User: The target is a lipoyl-binding domain-containing protein from Bacillota: MSFVRFSIRPLLRRYGRKEISKMKTEVKVPLFAEGATKIKINQWLFEVGDKVKAGENLVEATTDKISIHIEAPTSGVLVKKLVEEDDTVLIDQVIAIIADEKED
The starting design is an 81-residue minibinder: GPALPAEFVRLVKRALNRYRRYLARNGLPPGPFAPLFALSDRKLRAFAQQEPRAFLDQVRALRRDPLYRAFLREDPRAFFQ

Predicted starting complex, target first:
């Protein structure tokens, strides 16, 4: 008569989605070259909310007189910028957060 | 003439970044607007404030560029309809 079949899978799927969507990757300043001690952010190439692909240039930076790029380490969505134009940054400093794209 | 609004310059910068990304993702060269792509936010604002007519000429040239117009059809969120 009035059977409502509740599947436990939709509930588990919902909770599992939260765990998957919590995957976040820190973007760190890599070691570019021996002797490159001052790294200055020149410009951001993406905005918060943009989808990024692994290997794409997120940030243009400069050392001495040479332009360099800091690349996205993983694909996802750029969810936070931690540094601004003209900031000086250090090797291993976290400069951005990329979140795994949600399933939609 | 009067200074260009900061919001307008920010919209131009957003459009330049999205167009630069479109070109790179499609394996296309930076084209005639490469000098604009090289300008940081601060330098682009300075250009707009110091030479507003030249800045507007560049914006109009961008809007008329056939490849930029093709990009707009693929990403309607891009600057200037």
């Amino acid at each position: 008569m009035s059977f409502v079949r509740f599947s436990i899978r939709p509930l588990l799927r919902r909770y599992g989605r939260k765990e998957i969507s919590k995957m976040k990757t820190e973007v760190k300043v890599p070691l570019f070259a021996e002797g490159a001690t001052k790294i200055k952010i020149n410009q951001w190439l993406f905005e918060v909310g943009d989808k990024v692909k692994a290997g794409e240039n997120l940030v243009e930076a400069t050392t001495d007189k040479i332009s360099i790029h800091i690349e996205a380490p993983t694909s996802g969505v750029l969810v936070k910028k931690l540094v601004e134009e003209d900031d000086t940054v250090l090797i291993d400093q976290v400069i951005a957060i990329i979140a795994d794209e949600k399933e939609d | 003439g009067p200074a260009l609004p900061a919001e307008f310059v920010r919209l131009v910068k957003r459009a330049l970044n999205r167009y630069r990304r479109y070109l790179a993702r499609n394996g296309l060269p930076p084209g005639p607007f490469a000098p604009l792509f090289a300008l940081s936010d601060r330098k682009l604002r300075a250009f707009a404030q110091q030479e507003p007519r030249a800045f507007l000429d560049q914006v109009r040239a961008l809007r008329r560029d056939p490849l930029y117009r093709a990009f707009l059809r693929e990403d309607p969120r891009a600057f200037f309809q």
How does it sit on the target?

Model: All structures and effects here are predictions, with no measurements behind them. The binder's first helix supplies most contacts. Its K13 hydrogen-bonds to target Q43, N17 to the backbone of target W44, and R20 and R21 lie against target L45 and F46. Its R14, R18, R21 and R25 form salt bridges with target acids. Further along, binder F37, D41 and R42 meet target Q43, E85 and D86, respectively.

User: What's the effect on binding of changing the binder's R to K at position 14?

Model: Negative, by prediction. Binder R14 rests against target E47 in a salt bridge; with lysine, no reliable pose emerges. The charge is unchanged, so arginine's reach or shape may matter.

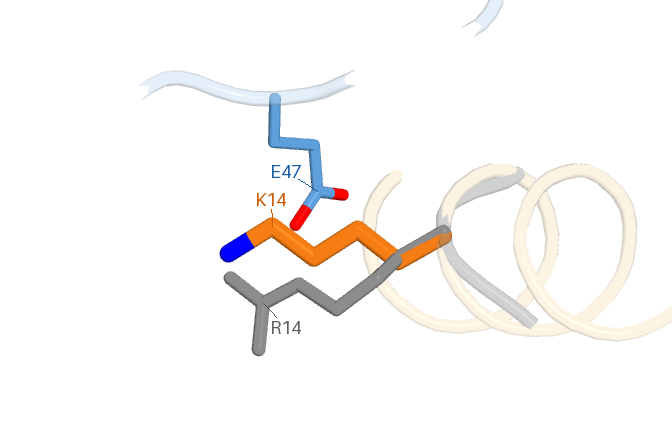
R to K at position 14 near target E47, overlaid on the earlier pose, with the old side chain gray, the new orange and target residues blue. Throughout, dashed lines are the polar contacts of just the one model drawn; the text goes by what most predictions agree on, which may be fewer bonds.

User: Is D to R at position 41 worth pursuing?

Model: Yes, it should bind far better, and becomes the best design so far. Aspartate put a negative charge beside target E85. Arginine keeps the backbone hydrogen bond to E85 and adds a salt bridge to target E47, plausibly turning repulsion into attraction. Binder N17 also settles against target L45.

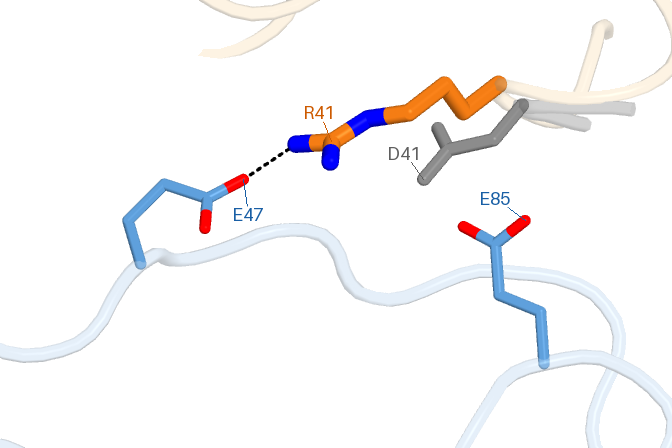
D to R at position 41, with target E47 and E85.

User: What's your verdict on R to H at position 42 plus K to S at position 43?

Model: Very unfavourable; predicted binding drops sharply. Histidine loses arginine's salt bridge to target D86, while serine replaces a lysine that only grazed target N42. Removing two positive charges probably suits this acidic surface poorly.

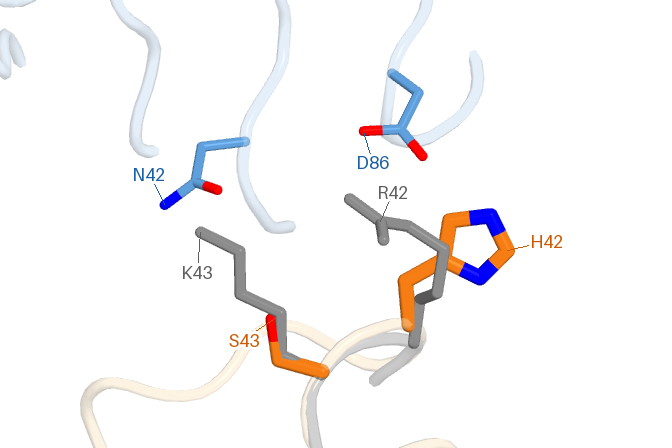
R to H at position 42 and K to S at position 43, with target N42 and D86.

User: Could R to Y at position 42 weaken the interaction?

Model: Yes, it is expected to. Tyrosine merely brushes target E85 and also gives up the bridge to target D86, suggesting that this charge pair matters.

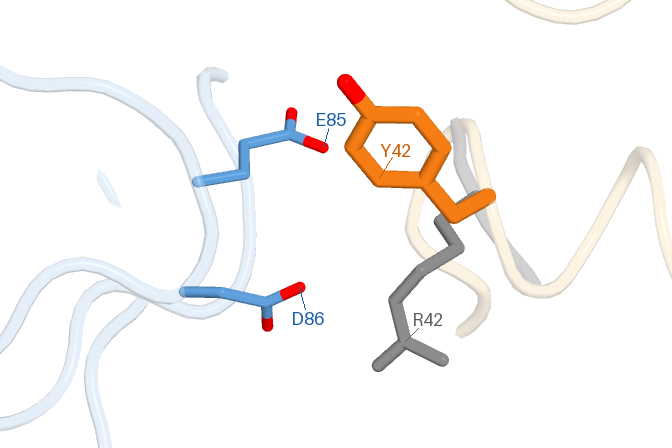
R to Y at position 42, with target E85 and D86.

User: Does L to G at position 39 with S to R at position 40 improve or worsen binding?

Model: It greatly worsens predicted binding. These binder loop residues skimmed target N42, Q43 and E85, and the variant cannot be placed confidently. Glycine might loosen the loop, or arginine crowd it.

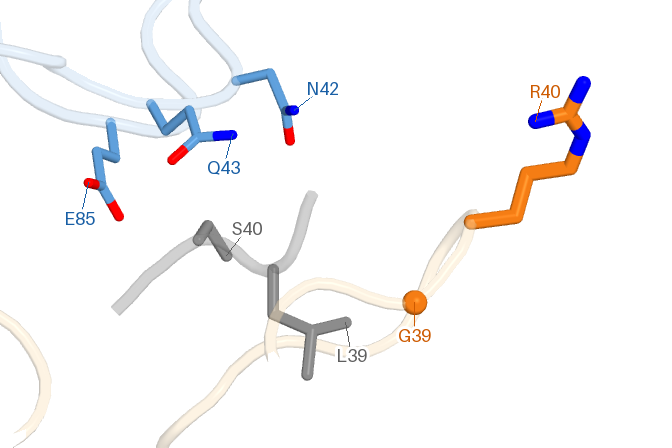
L to G at position 39 and S to R at position 40, overlaid near target N42, Q43 and E85.

User: Is L to Q at position 39 bad news for binding?

Model: Yes, modelled binding suffers. Both residues make only glancing contact with target Q43, so the contacts don't explain it.

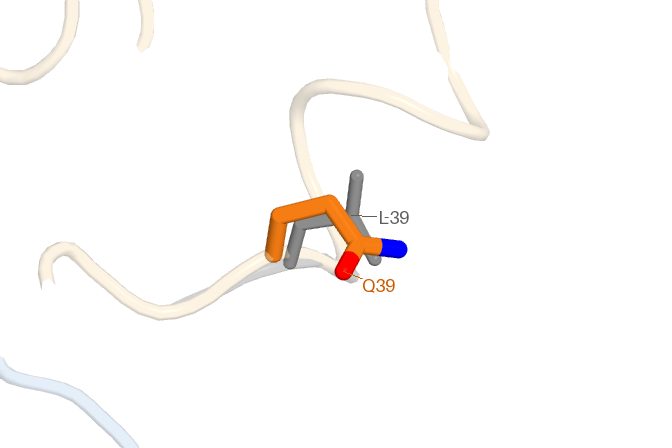
L to Q at position 39, with no target residue near enough to draw.

User: What's the effect of R to I at position 21 with F to W at position 37?

Model: Positive, as computed, and both carry forward. Isoleucine gives up a salt bridge to target D50 and a hydrogen bond to target L45's backbone, but stays against target F46, a natural hydrophobic partner. Tryptophan keeps the backbone hydrogen bond to target Q43, and binder R20 gains a bridge to target E60. Either mutation could be responsible.

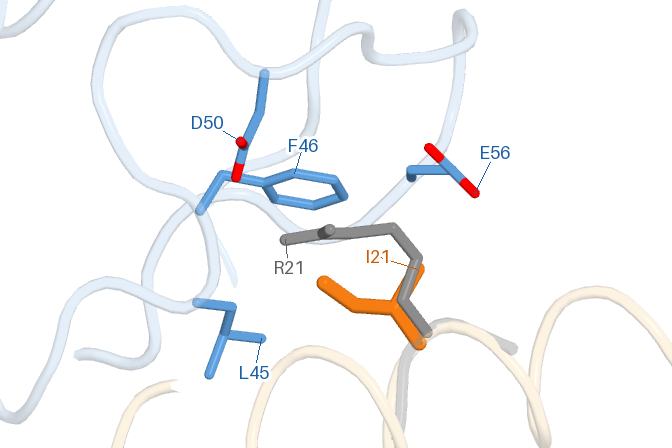
R to I at position 21, with target L45, F46 and D50.

User: Is N to Y at position 17 worth pursuing?

Model: No, it is predicted to bind far worse. Asparagine hydrogen-bonded to the backbone of target W44, and tyrosine leaves no dependable pose. Its ring may be too bulky so near the target strand.

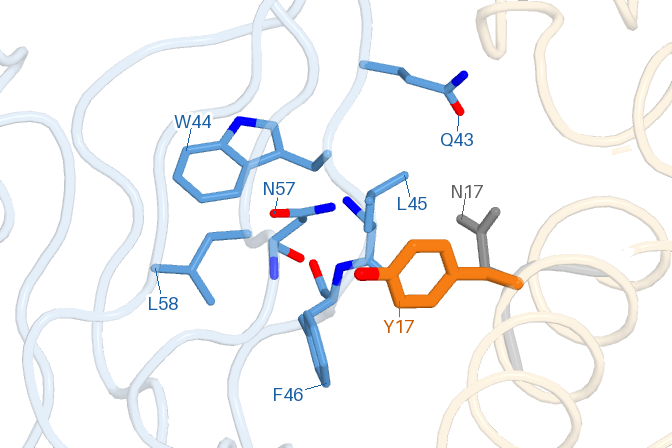
N to Y at position 17, overlaid near target W44, L45 and F46.

User: How would you judge L to D at position 39 with S to L at position 40?

Model: Strongly unfavourable in the prediction. The loop's light contacts around target Q43 give way to an uncertain placement. An added acid near an acidic surface, or extra bulk at binder position 40, could be the cause.

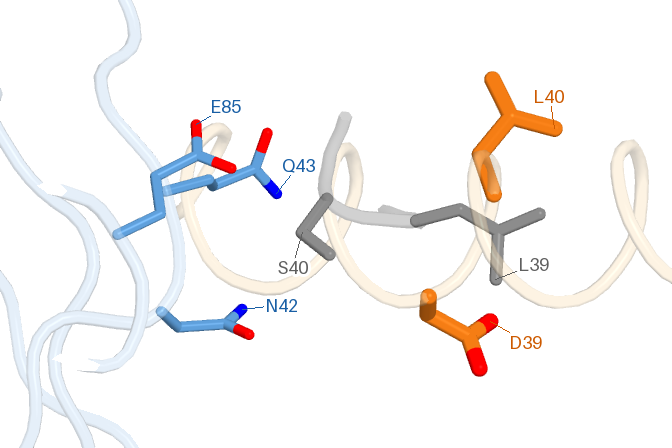
L to D at position 39 and S to L at position 40, overlaid near target N42, Q43 and E85.

User: Could I to R at position 21 with L to S at position 72 weaken binding?

Model: Yes, that is the prediction. Arginine recovers its bonds to target L45 and D50, so extra polar contacts don't guarantee improvement. Binder position 72 has no lasting target contact either way, but serine might disturb the fold, leaving the cause open.

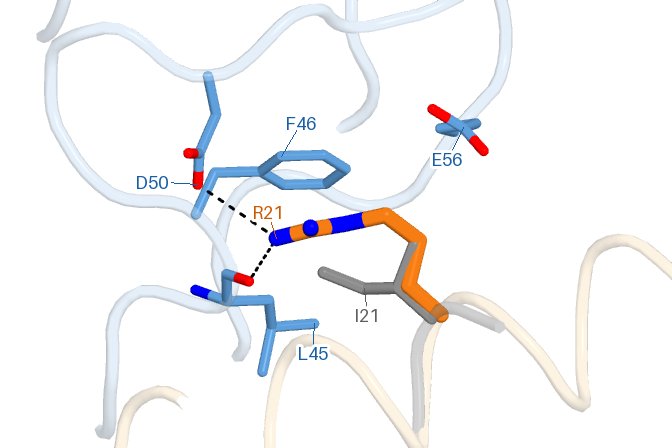
I to R at position 21, with target L45, F46 and D50.

User: Does R to H at position 18 with R to N at position 41 help or hurt?

Model: It hurts predicted binding badly. Histidine reduces a salt bridge with target D50 to a hydrogen bond, while asparagine keeps the backbone bond to target E85. Binder N17, R20 and W37 lose their links to target W44, E60 and Q43, respectively, and new hydrogen bonds apparently fail to compensate.

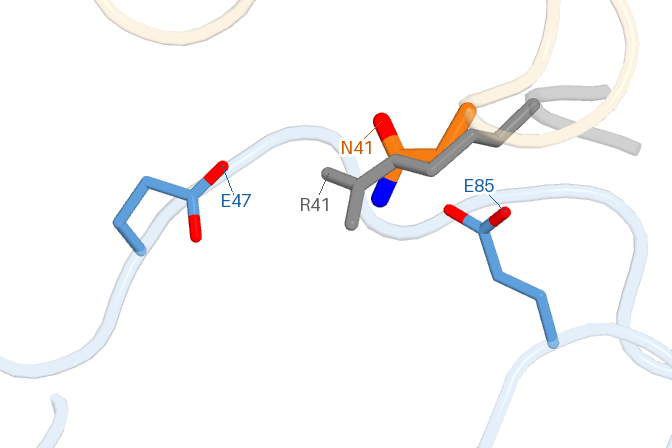
R to N at position 41, with target E47 and E85.

User: Is R to Q at position 20 bad news?

Model: Yes, computed binding falls steeply. Arginine lay along target L45 and paired with target E60; the shorter, neutral glutamine holds neither. Binder R18 also loses its bridge to target D50.

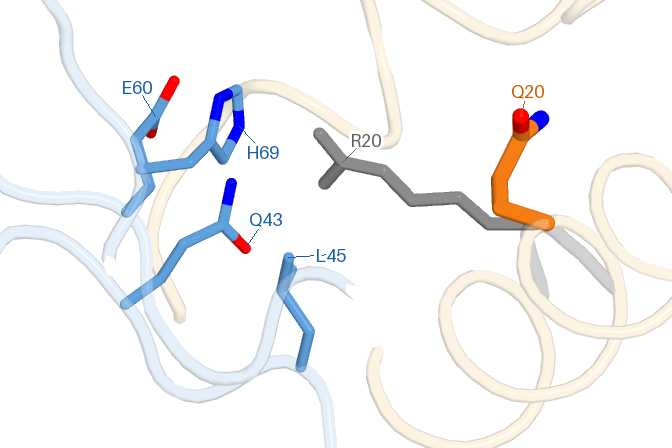
R to Q at position 20, with target L45 and E60.

User: What does A to R at position 38 do to binding?

Model: The predicted effect is neutral, so alanine stays. Both hydrogen-bond to target Q43 through their backbone, which may explain the tolerance. Binder R18's bridge to target D50 disappears without evident cost.

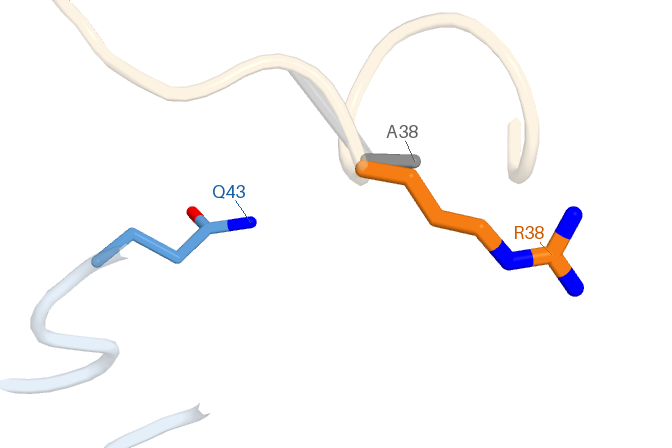
A to R at position 38, with target Q43.

User: Is W to Y at position 37 with R to E at position 41 worth taking further?

Model: No, it is expected to bind worse. The pose changes, tyrosine loses the bond to target Q43, and glutamate sits near target E84, where like charges probably repel.

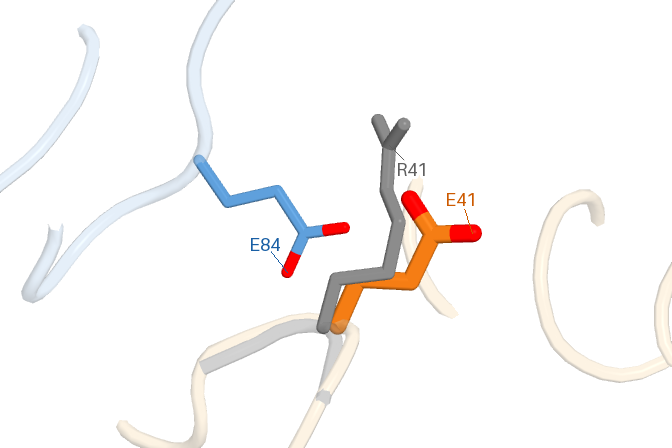
R to E at position 41 near target E84, with the old binder overlaid on the new pose.

User: What verdict would you give P to A at position 76?

Model: Favourable; predicted binding rises, making this the best design so far. Neither residue holds the target, and binder R18 loses its bridge to target D50, so contacts offer no explanation. Alanine may steady the binder's fifth helix.

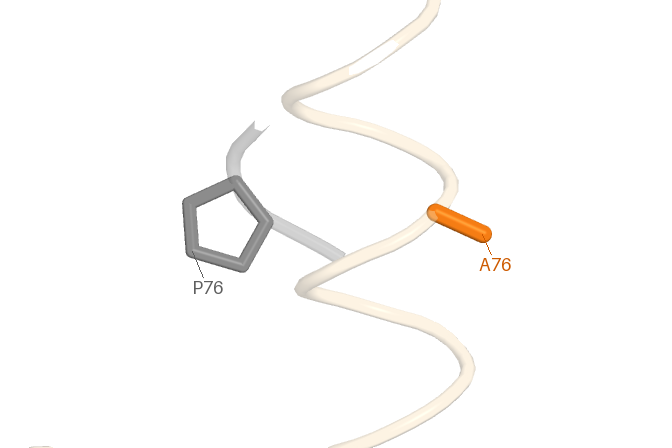
P to A at position 76, overlaid on the new pose with no target residue nearby.

User: Could I to V at position 21 with S to N at position 40 weaken the interaction?

Model: Unlikely; the pair is predicted to strengthen it, and both are kept. Valine still rests on target F46. Where serine hardly touched, asparagine hydrogen-bonds to target N42, including its backbone, and target D86. That could explain the gain, though no variant separates the mutations.

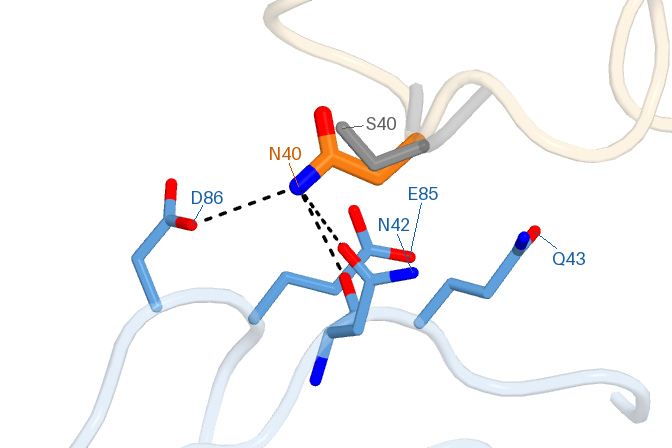
S to N at position 40, with target N42 and D86.

User: Does R to A at position 20 improve or worsen binding?

Model: It severely worsens modelled binding. Alanine reaches neither L45 nor E60 on the target. As with glutamine, arginine's combination of length and charge seems to be missed.

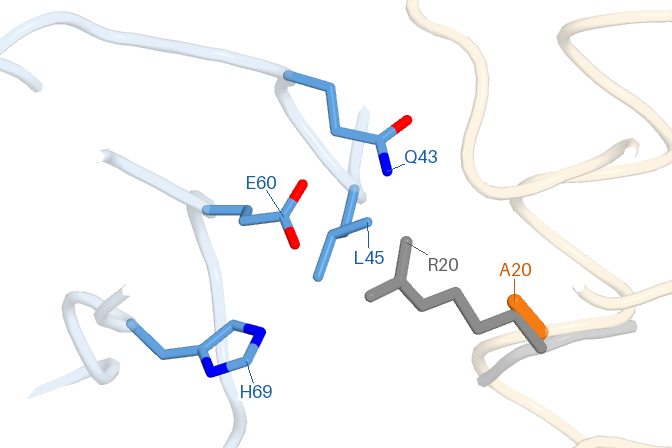
R to A at position 20, with target L45 and E60.

User: Is R to K at position 25 with N to F at position 40 bad news?

Model: Yes, predicted binding suffers greatly, and no trustworthy pose remains. Arginine bonded to target K51's backbone and paired with target E56. Lysine may not manage both, and phenylalanine cannot supply asparagine's side-chain hydrogen bonds.

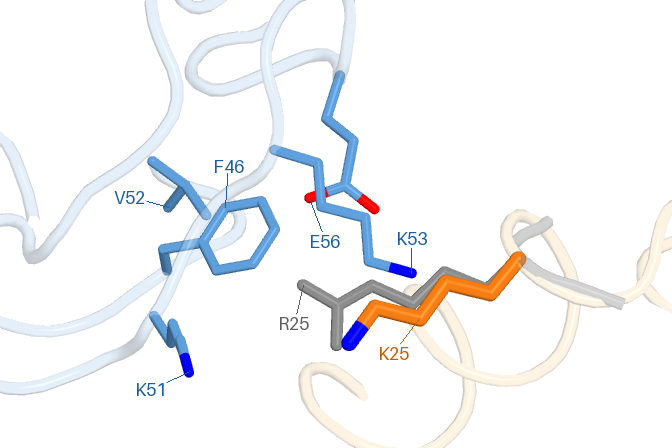
R to K at position 25, overlaid near target K51, K53 and E56.

User: What's the effect of R to P at position 20 with R to Q at position 25?

Model: Strongly negative, by prediction, with no convincing pose. The charges that paired with target E60 and E56 are gone, and proline may also distort the binder's first helix.

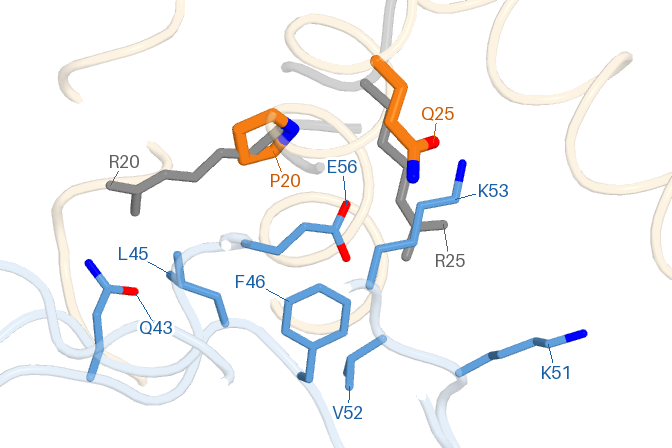
R to P at position 20 and R to Q at position 25, overlaid near target L45, K51 and E56.

User: Which design is best overall?

Model: This one: GPALPAEFVRLVKRALNRYRVYLARNGLPPGPFAPLWALNRRKLRAFAQQEPRAFLDQVRALRRDPLYRAFLREDARAFFQ
It carries R to V at position 21, F to W at position 37, S to N at position 40, D to R at position 41 and P to A at position 76. Its modelled interface is confident, and its predicted binding is far better than the start's.

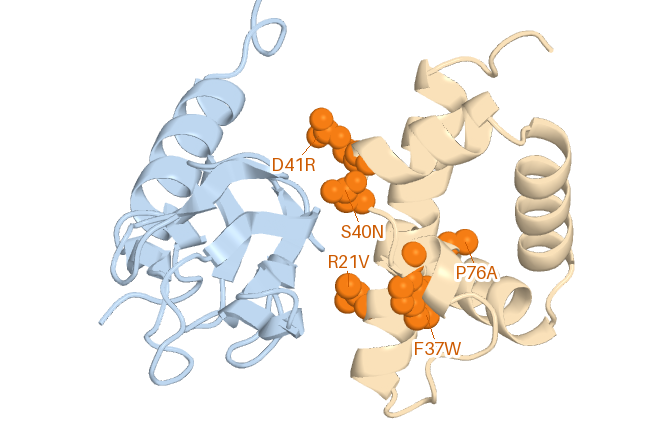
The final complex, with the target pale blue, the binder pale orange and changed side chains as orange spheres.

User: What does this target want from a binder?

Model: The predictions favor arginines facing its acids, hydrogen bonds to its strands, and packing over its L45 and F46. The clearest cases are binder R20, spanning target L45 and E60, R42 pairing with target D86, and arginine rather than an acid at position 41. They also prefer binder R14 to lysine and the compact N17 to tyrosine.

Support for a small hydrophobic residue at binder position 21, and for R25, W37 and N40, comes only from paired mutations. Binder L39 and A76 are favored despite little or no target contact. Avoid acids near target E84 and E85, stripping the key arginines, and probably bulky side chains at binder positions 17 and 40.